# Editing a minibinder against a SiaC family protein

The target is a SiaC family regulatory phosphoprotein domain-containing protein from Cytophagales.

Target sequence: MKSIFIKQTNKSPEVNFNYDTGELKITGNSLVQNSYEFYTPLLEWIDDYVRAPKAKNTKVYIKVVYFTTDASGFFIKILKRLEQLAMANHLVIIKWYYEEGDVDMRETISMFKSLVPQLNLEPIVVKEVF

Starting binder sequence: DEDREYFREKVSSRVFLPVLVFLKNYLQIHEREFFDNLDYDAYFDDDGTLEIDVNDYRFRFDIDWYEDEDGDLVADAFDDFLSFRVRFRPRR

Here is the predicted structure of the unmutated complex.
Amino acid sequence: MKSIFIKQTNKSPEVNFNYDTGELKITGNSLVQNSYEFYTPLLEWIDDYVRAPKAKNTKVYIKVVYFTTDASGFFIKILKRLEQLAMANHLVIIKWYYEEGDVDMRETISMFKSLVPQLNLEPIVVKEVF
Amino acid sequence: DEDREYFREKVSSRVFLPVLVFLKNYLQIHEREFFDNLDYDAYFDDDGTLEIDVNDYRFRFDIDWYEDEDGDLVADAFDDFLSFRVRFRPRR
Repeated sequence: MKSIFIKQTNKSPEVNFNYDTGELKITGNSLVQNSYEFYTPLLEWIDDYVRAPKAKNTKVYIKVVYFTTDASGFFIKILKRLEQLAMANHLVIIKWYYEEGDVDMRETISMFKSLVPQLNLEPIVVKEVF
Repeated sequence: DEDREYFREKVSSRVFLPVLVFLKNYLQIHEREFFDNLDYDAYFDDDGTLEIDVNDYRFRFDIDWYEDEDGDLVADAFDDFLSFRVRFRPRR
């Protein structure tokens, strides 16, 4: 299966899902007007990936500090699929970067974490996310 | 007013995730398909009520909008079971 690359815009994150390495990256904020159009292809890619991953390990890097409610629902769907992969004895590590002092994002990551308790979702504090 | 538009979207997103946590942890919804295939929507009605729909569940939050003594925008969102306070400090 093919990897996905989507270039970042002012309203949408960069996406780099590498099938061969199992490295999945999302960088930038999600303000897209049509989250369904943007995220549905990504969710379909994730469905295919978790059925037959090539890499032995999956490493996910999330650098998103703001996203709409619509995007949140797609993030949950993606994380639930990765949680099922982790439960099938596949190492999945997710690092979600947030800025020091961004209490709102820290709490948001904590809520995602509680919704996917079998997933190794690590909040990583940094001085600047980008 | 960009600050108020940003704040309304922030309120929606800051209520949505706790509603999902409530469904999972309080109502003990453990069915895998429920969260894997969410059918959801979040929007403000004409009367200013925030509606959160998640599959067959509907939550309606009355919202008290105000500015506090420090100049922060505040929204107190509440229904019969849940209450949230969302705060936004406008930039200088």

All structures and binding outcomes here are computed, not measured.

## F35Q/Y40F

Variant F35Q/Y40F has far lower predicted affinity than the starting design, which remains the running best. In binder helix 2, F35 rests against target K80. Q35 keeps that contact and adds hydrogen bonds to target R81 and Q84. In binder strand 1, F40 lacks the hydroxyl that bonds Y40 to the backbone of target D70 and F74. The new bonds apparently cannot compensate for the lost ring, the lost hydroxyl, or both.

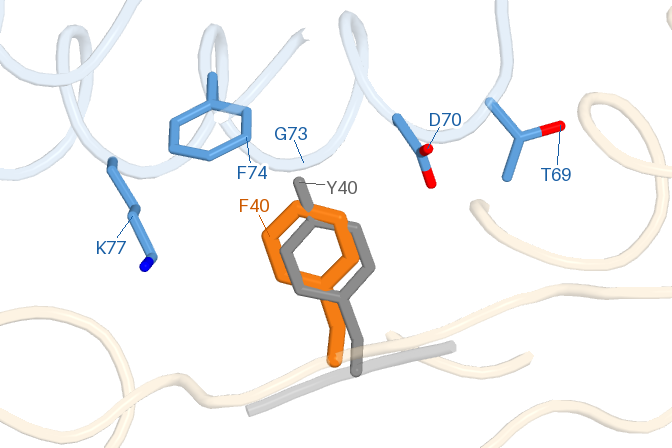
Y40F beside target D70, G73 and F74, with the old side chain gray, the new one orange and target residues blue. Only one of the repeated predictions is pictured each time, with dashes for its possible hydrogen bonds; a bond that most other predictions lack is treated as absent in the text.

## L17R/V21Q/L38F

The L17R/V21Q/L38F variant is predicted to bind far less tightly than the running best. In binder helix 1, L17 and V21 cover target M111, F112 and L115, while loop residue L38 meets target I76. The variant has no reliable placement, so its contacts are unknown. Putting charged and polar groups against a hydrophobic patch is a likely cost, though the larger F38 may contribute.

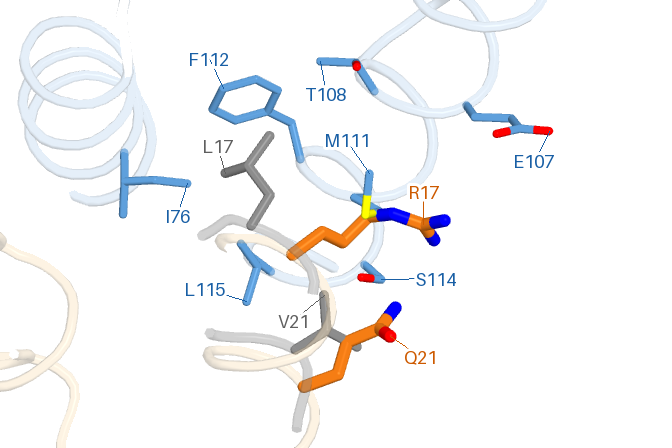
L17R and V21Q, overlaid on the earlier pose, near target M111, F112 and L115.

## K24R/D79S

In K24R/D79S, the modelled interaction is preserved, and the running best stands. Like the lysine it replaces in helix 1, binder R24 touches target L115 and P117, although its charge now lies near target K80. Binder loop position 79 makes no lasting contact in either form.

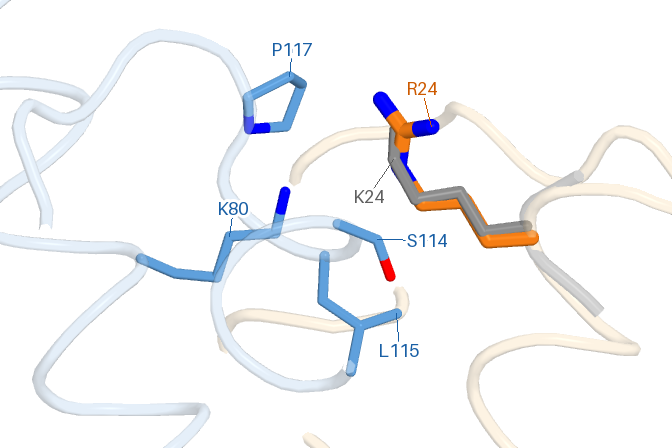
K24R beside target K80, L115 and P117.

## L17I/R87E

Against the running best, L17I/R87E is computed to be neutral for binding, and neither edit is kept. Binder I17 retains target M111 and F112 and also reaches target F67 and S72, suggesting that this patch accepts another hydrophobic side chain of similar size. Binder position 87, in strand 5, only grazes target D104 with either charge.

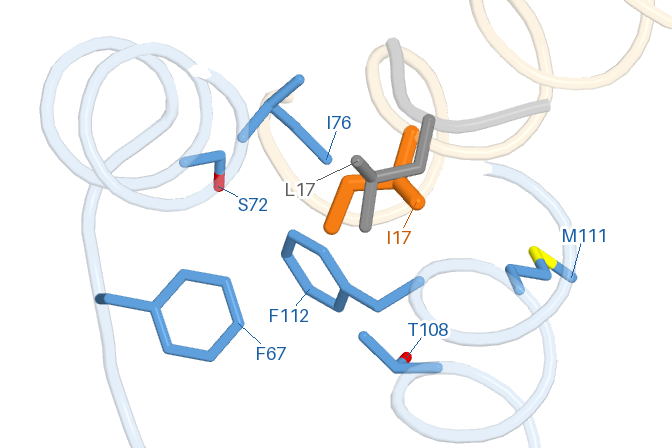
L17I among target F67, S72, M111 and F112.

## E9F/L38E

Predicted affinity for E9F/L38E falls far below that of the running best. In helix 1, binder E9 hydrogen-bonds to both the side chain and backbone of target T69, which a phenyl ring cannot do. L38E introduces a charge where leucine lies against target I76. Either change could explain why the variant finds no dependable binding position.

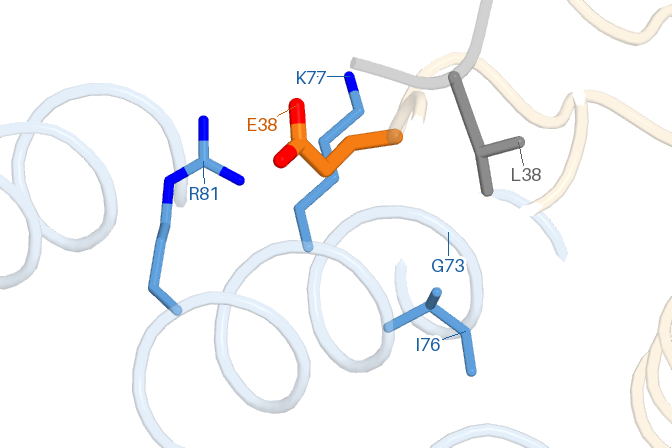
L38E, overlaid on the earlier pose, near target I76, K77 and R81.

## E9Y/F16M

The E9Y/F16M complex is expected to hold together far less tightly than that of the running best. Its geometry is too uncertain to assign contacts. The binder gives up both the E9 carboxylate and the F16 ring, which extends from helix 1 across target T69, S72 and G73. A flat ring plausibly suits those small residues better than flexible methionine, but the edits cannot be separated.

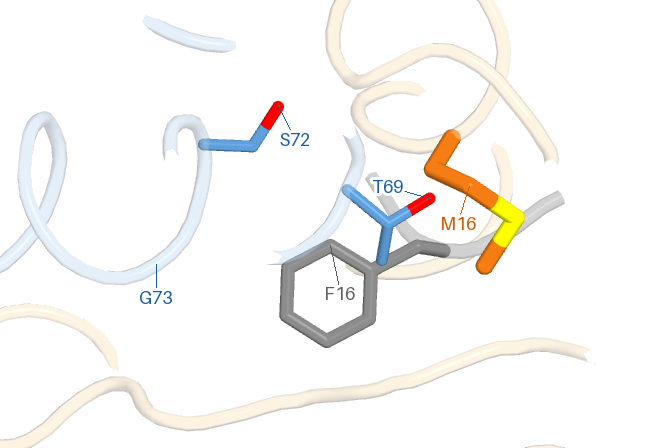
F16M, overlaid on the earlier pose, near target T69, S72 and G73.

## K10F/L20D

In K10F/L20D, the predicted interaction is greatly weakened. In helix 1 of the running best, K10 forms a salt bridge with target D104 and L20 touches target L115. No trustworthy arrangement emerges for the variant. Losing the charge pair and placing aspartate against leucine are both reasonable suspects.

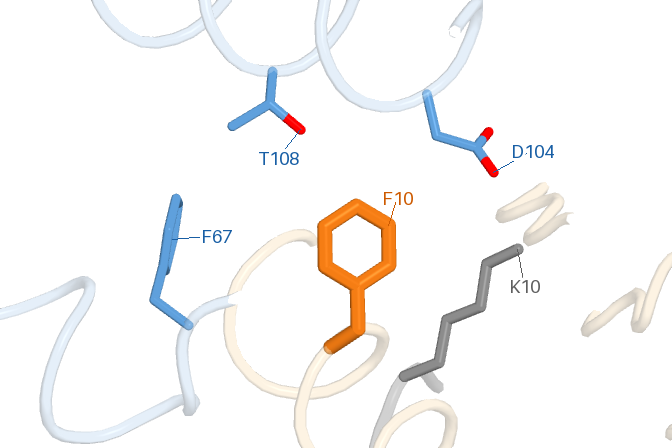
K10F near target F67, D104 and T108.

## L17A/L20F

Compared with the running best, L17A/L20F is computed to be strongly negative for binding. The two binder leucines cover target M111, F112 and L115, and their replacements cannot be located with confidence. Both are still nonpolar, so shape probably matters: alanine may leave a hollow, or phenylalanine may crowd its neighbours.

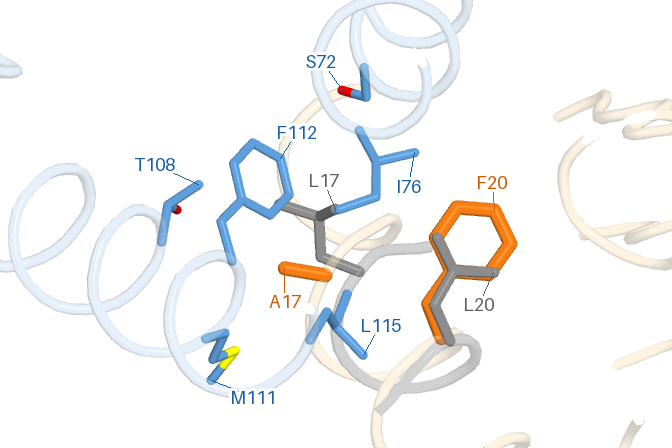
L17A and L20F near target I76, M111, F112 and L115.

## K24N/F35Y/L38K

Variant K24N/F35Y/L38K has much lower predicted affinity than the running best. Binder N24 keeps target L115 but loses target P117, while Y35 keeps target K80 and adds target I76. The clearest change is in the loop: binder L38 touches target I76 and bonds through its backbone to target K77, whereas K38 holds neither. This points to L38 as an anchor without isolating it.

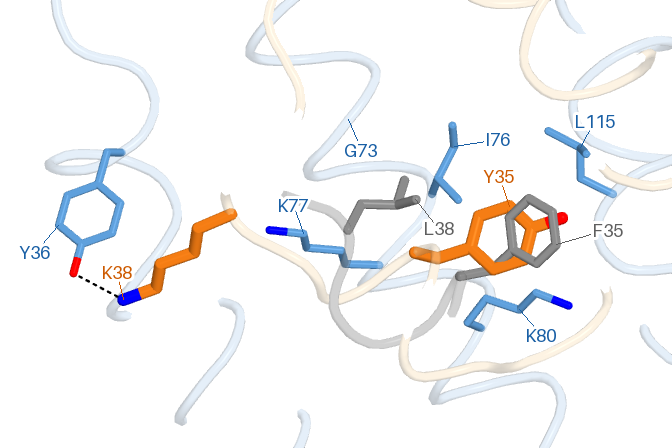
F35Y and L38K near target I76, K77 and K80.

## R14Y/R32Q

The R14Y/R32Q variant is predicted to bind about as tightly as the running best and is not carried forward. In helix 1, binder R14 forms salt bridges with target D104 and E107. Y14 loses these but stays against target D104 and bonds to target T108, which may compensate. In binder helix 2, Q32 touches target Q84 just as arginine does.

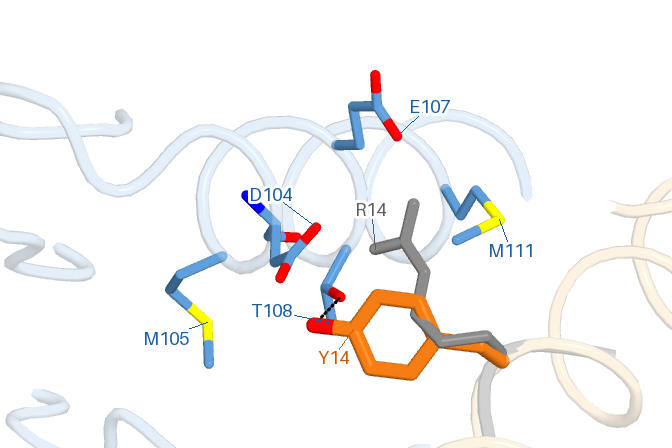
R14Y beside target D104, E107 and T108.

## S12A/A42Y/R87S

In S12A/A42Y/R87S, the modelled interaction is weakened. Binder S12, in helix 1, hydrogen-bonds to target T69, which A12 merely brushes. In strand 1, binder Y42 touches the same threonine as alanine does, and binder S87 has no stable contact. The missing hydroxyl or the added bulk near target T69 may be responsible.

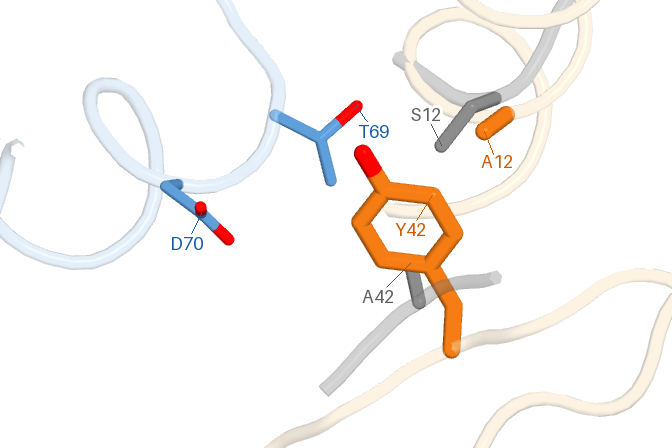
A42Y and S12A beside target T69 and D70.

## K24Q/D36A

The computed effect of K24Q/D36A on binding is positive, and this variant becomes the running best. Binder Q24 keeps target L115 and trades contact with target P117 for a hydrogen bond to the backbone of target S114. In helix 2, binder A36 retains its backbone bond to target R81 and now leans on target K80. Binder L17 also reaches target I76. The new bond and the extra packing could each help.

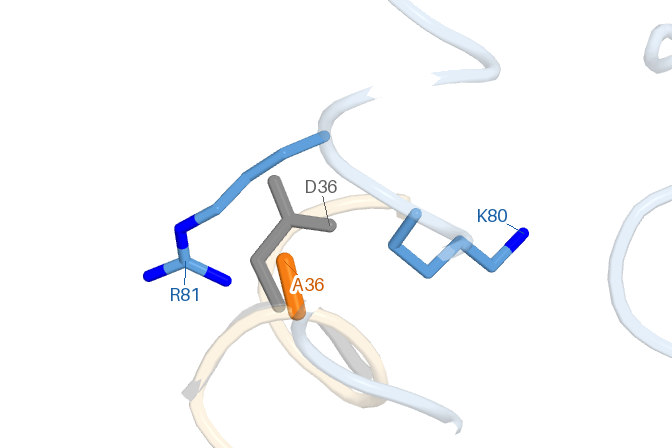
D36A beside target K80 and R81.

## Y6F/P18G/I63V

Variant Y6F/P18G/I63V has higher predicted affinity than the running best and replaces it, carrying K24Q/D36A along. In helix 1, binder F6 meets target Y66 as tyrosine does, while G18 gives up most of proline's contact with target M111. Binder position 63, in strand 3, makes no sustained contact before or after.

The gains appear elsewhere: binder S13 settles against target T69 and bonds to target S72, and binder L20 reaches target I76, although binder R14 loses some contact with target D104. Proline distorts helices, so removing it may let helix 1 sit differently, but no variant tests that edit alone.

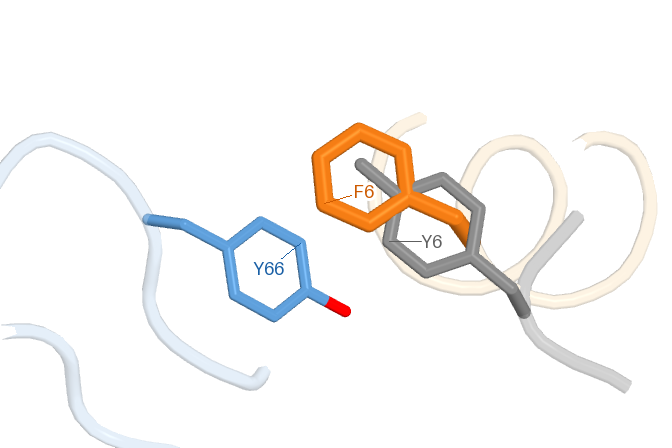
Y6F beside target Y66.

## R14K/F35K

The R14K/F35K variant is predicted to bind far less tightly than the running best. Binder K14 reproduces arginine's salt bridges to target D104 and E107 and its contact with target M111. Binder K35, however, loses the ring's contact with target K80, and binder R32 leaves target Q84. Replacing an aromatic group with a positive charge beside a target lysine looks the likelier cause.

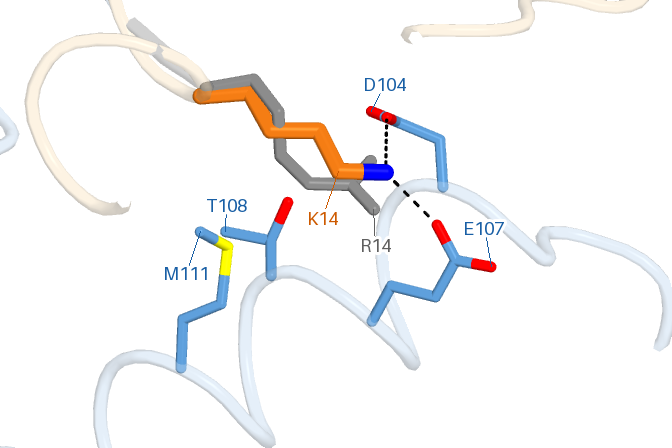
R14K beside target D104, E107 and M111.

## R14K/I52V

In R14K/I52V, the predicted interaction is maintained, and the running best is unchanged. Binder K14 again keeps arginine's partners, while position 52, in binder strand 2, has no persistent target contact. Since R14K is tolerated here, F35K probably accounts for the previous variant's large loss.

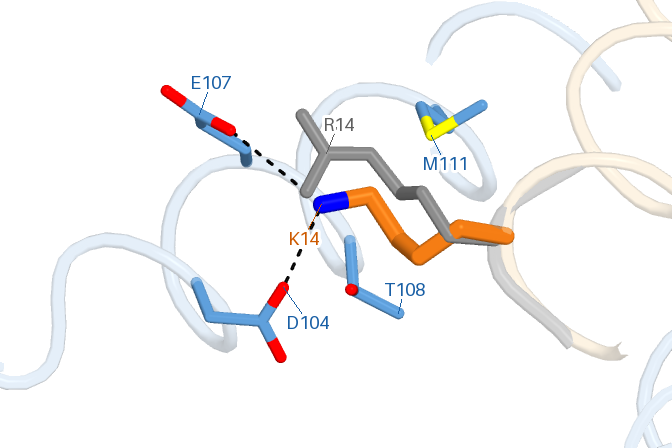
R14K near target D104, E107, T108 and M111.

## V21I/Y40F

Computed binding for V21I/Y40F is about level with the running best, and neither edit is kept. Binder I21 adds target M111 to valine's contact with target L115. Binder F40 loses the hydroxyl's hydrogen bonds but lies against target D70, G73 and F74. Unless I21 masks a cost, that hydroxyl is dispensable, which implicates F35Q in the first variant's decline.

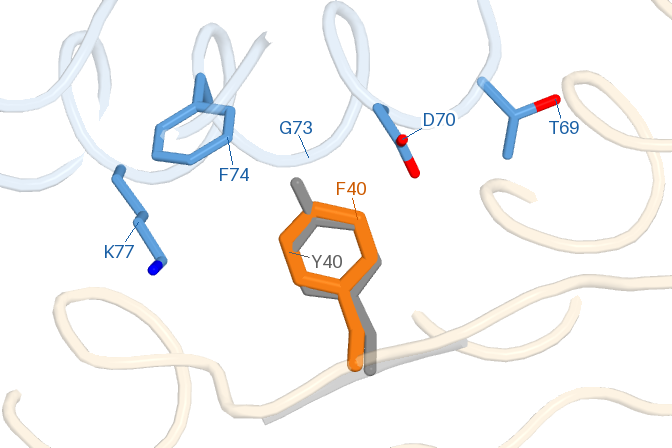
Y40F beside target D70, G73 and F74.

## The best design

The best design carries Y6F/P18G/K24Q/D36A/I63V. It is predicted to bind far better than the start, with a confidently modelled interface.

Final sequence: DEDREFFREKVSSRVFLGVLVFLQNYLQIHEREFFANLDYDAYFDDDGTLEIDVNDYRFRFDVDWYEDEDGDLVADAFDDFLSFRVRFRPRR

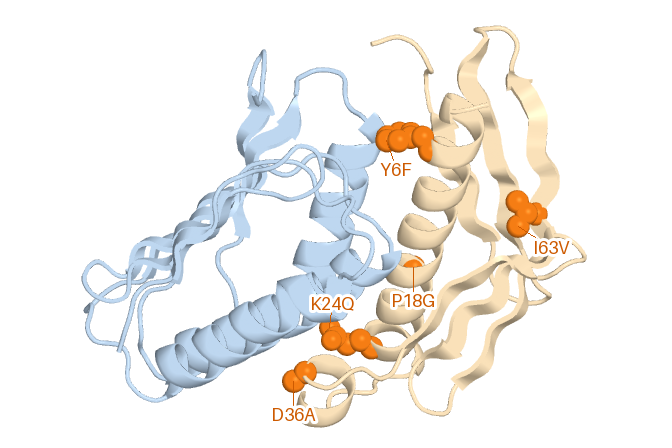
The final complex, with the target pale blue, the binder pale orange and side chains that differ from the start as orange spheres.

## What this target wants from a binder

The predictions favor medium-sized aliphatic side chains at binder positions 17, 20 and 21, facing target I76, M111, F112 and L115. Isoleucine is tolerated at 17 and 21. They also favor phenylalanine at binder position 35 against target K80, and leucine at 38 against target I76. The case for F35 is the clearest, since most other losses involve inseparable edits.

Around target T69, the favored designs keep hydrogen bonds from binder E9, S12 and S13, with aromatic rings at binder positions 16 and 40. Binder K10 pairs with target D104, while position 14 accepts arginine, lysine or tyrosine. The predicted gains come in groups: Q24 with A36, and F6 with G18 and V63.

The predictions argue against glutamine or lysine at binder position 35, charges at 17, 20 or 38, and rings in place of E9 or K10. They also disfavor shrinking L17 while enlarging L20, and removing the S12 hydroxyl while adding bulk at 42.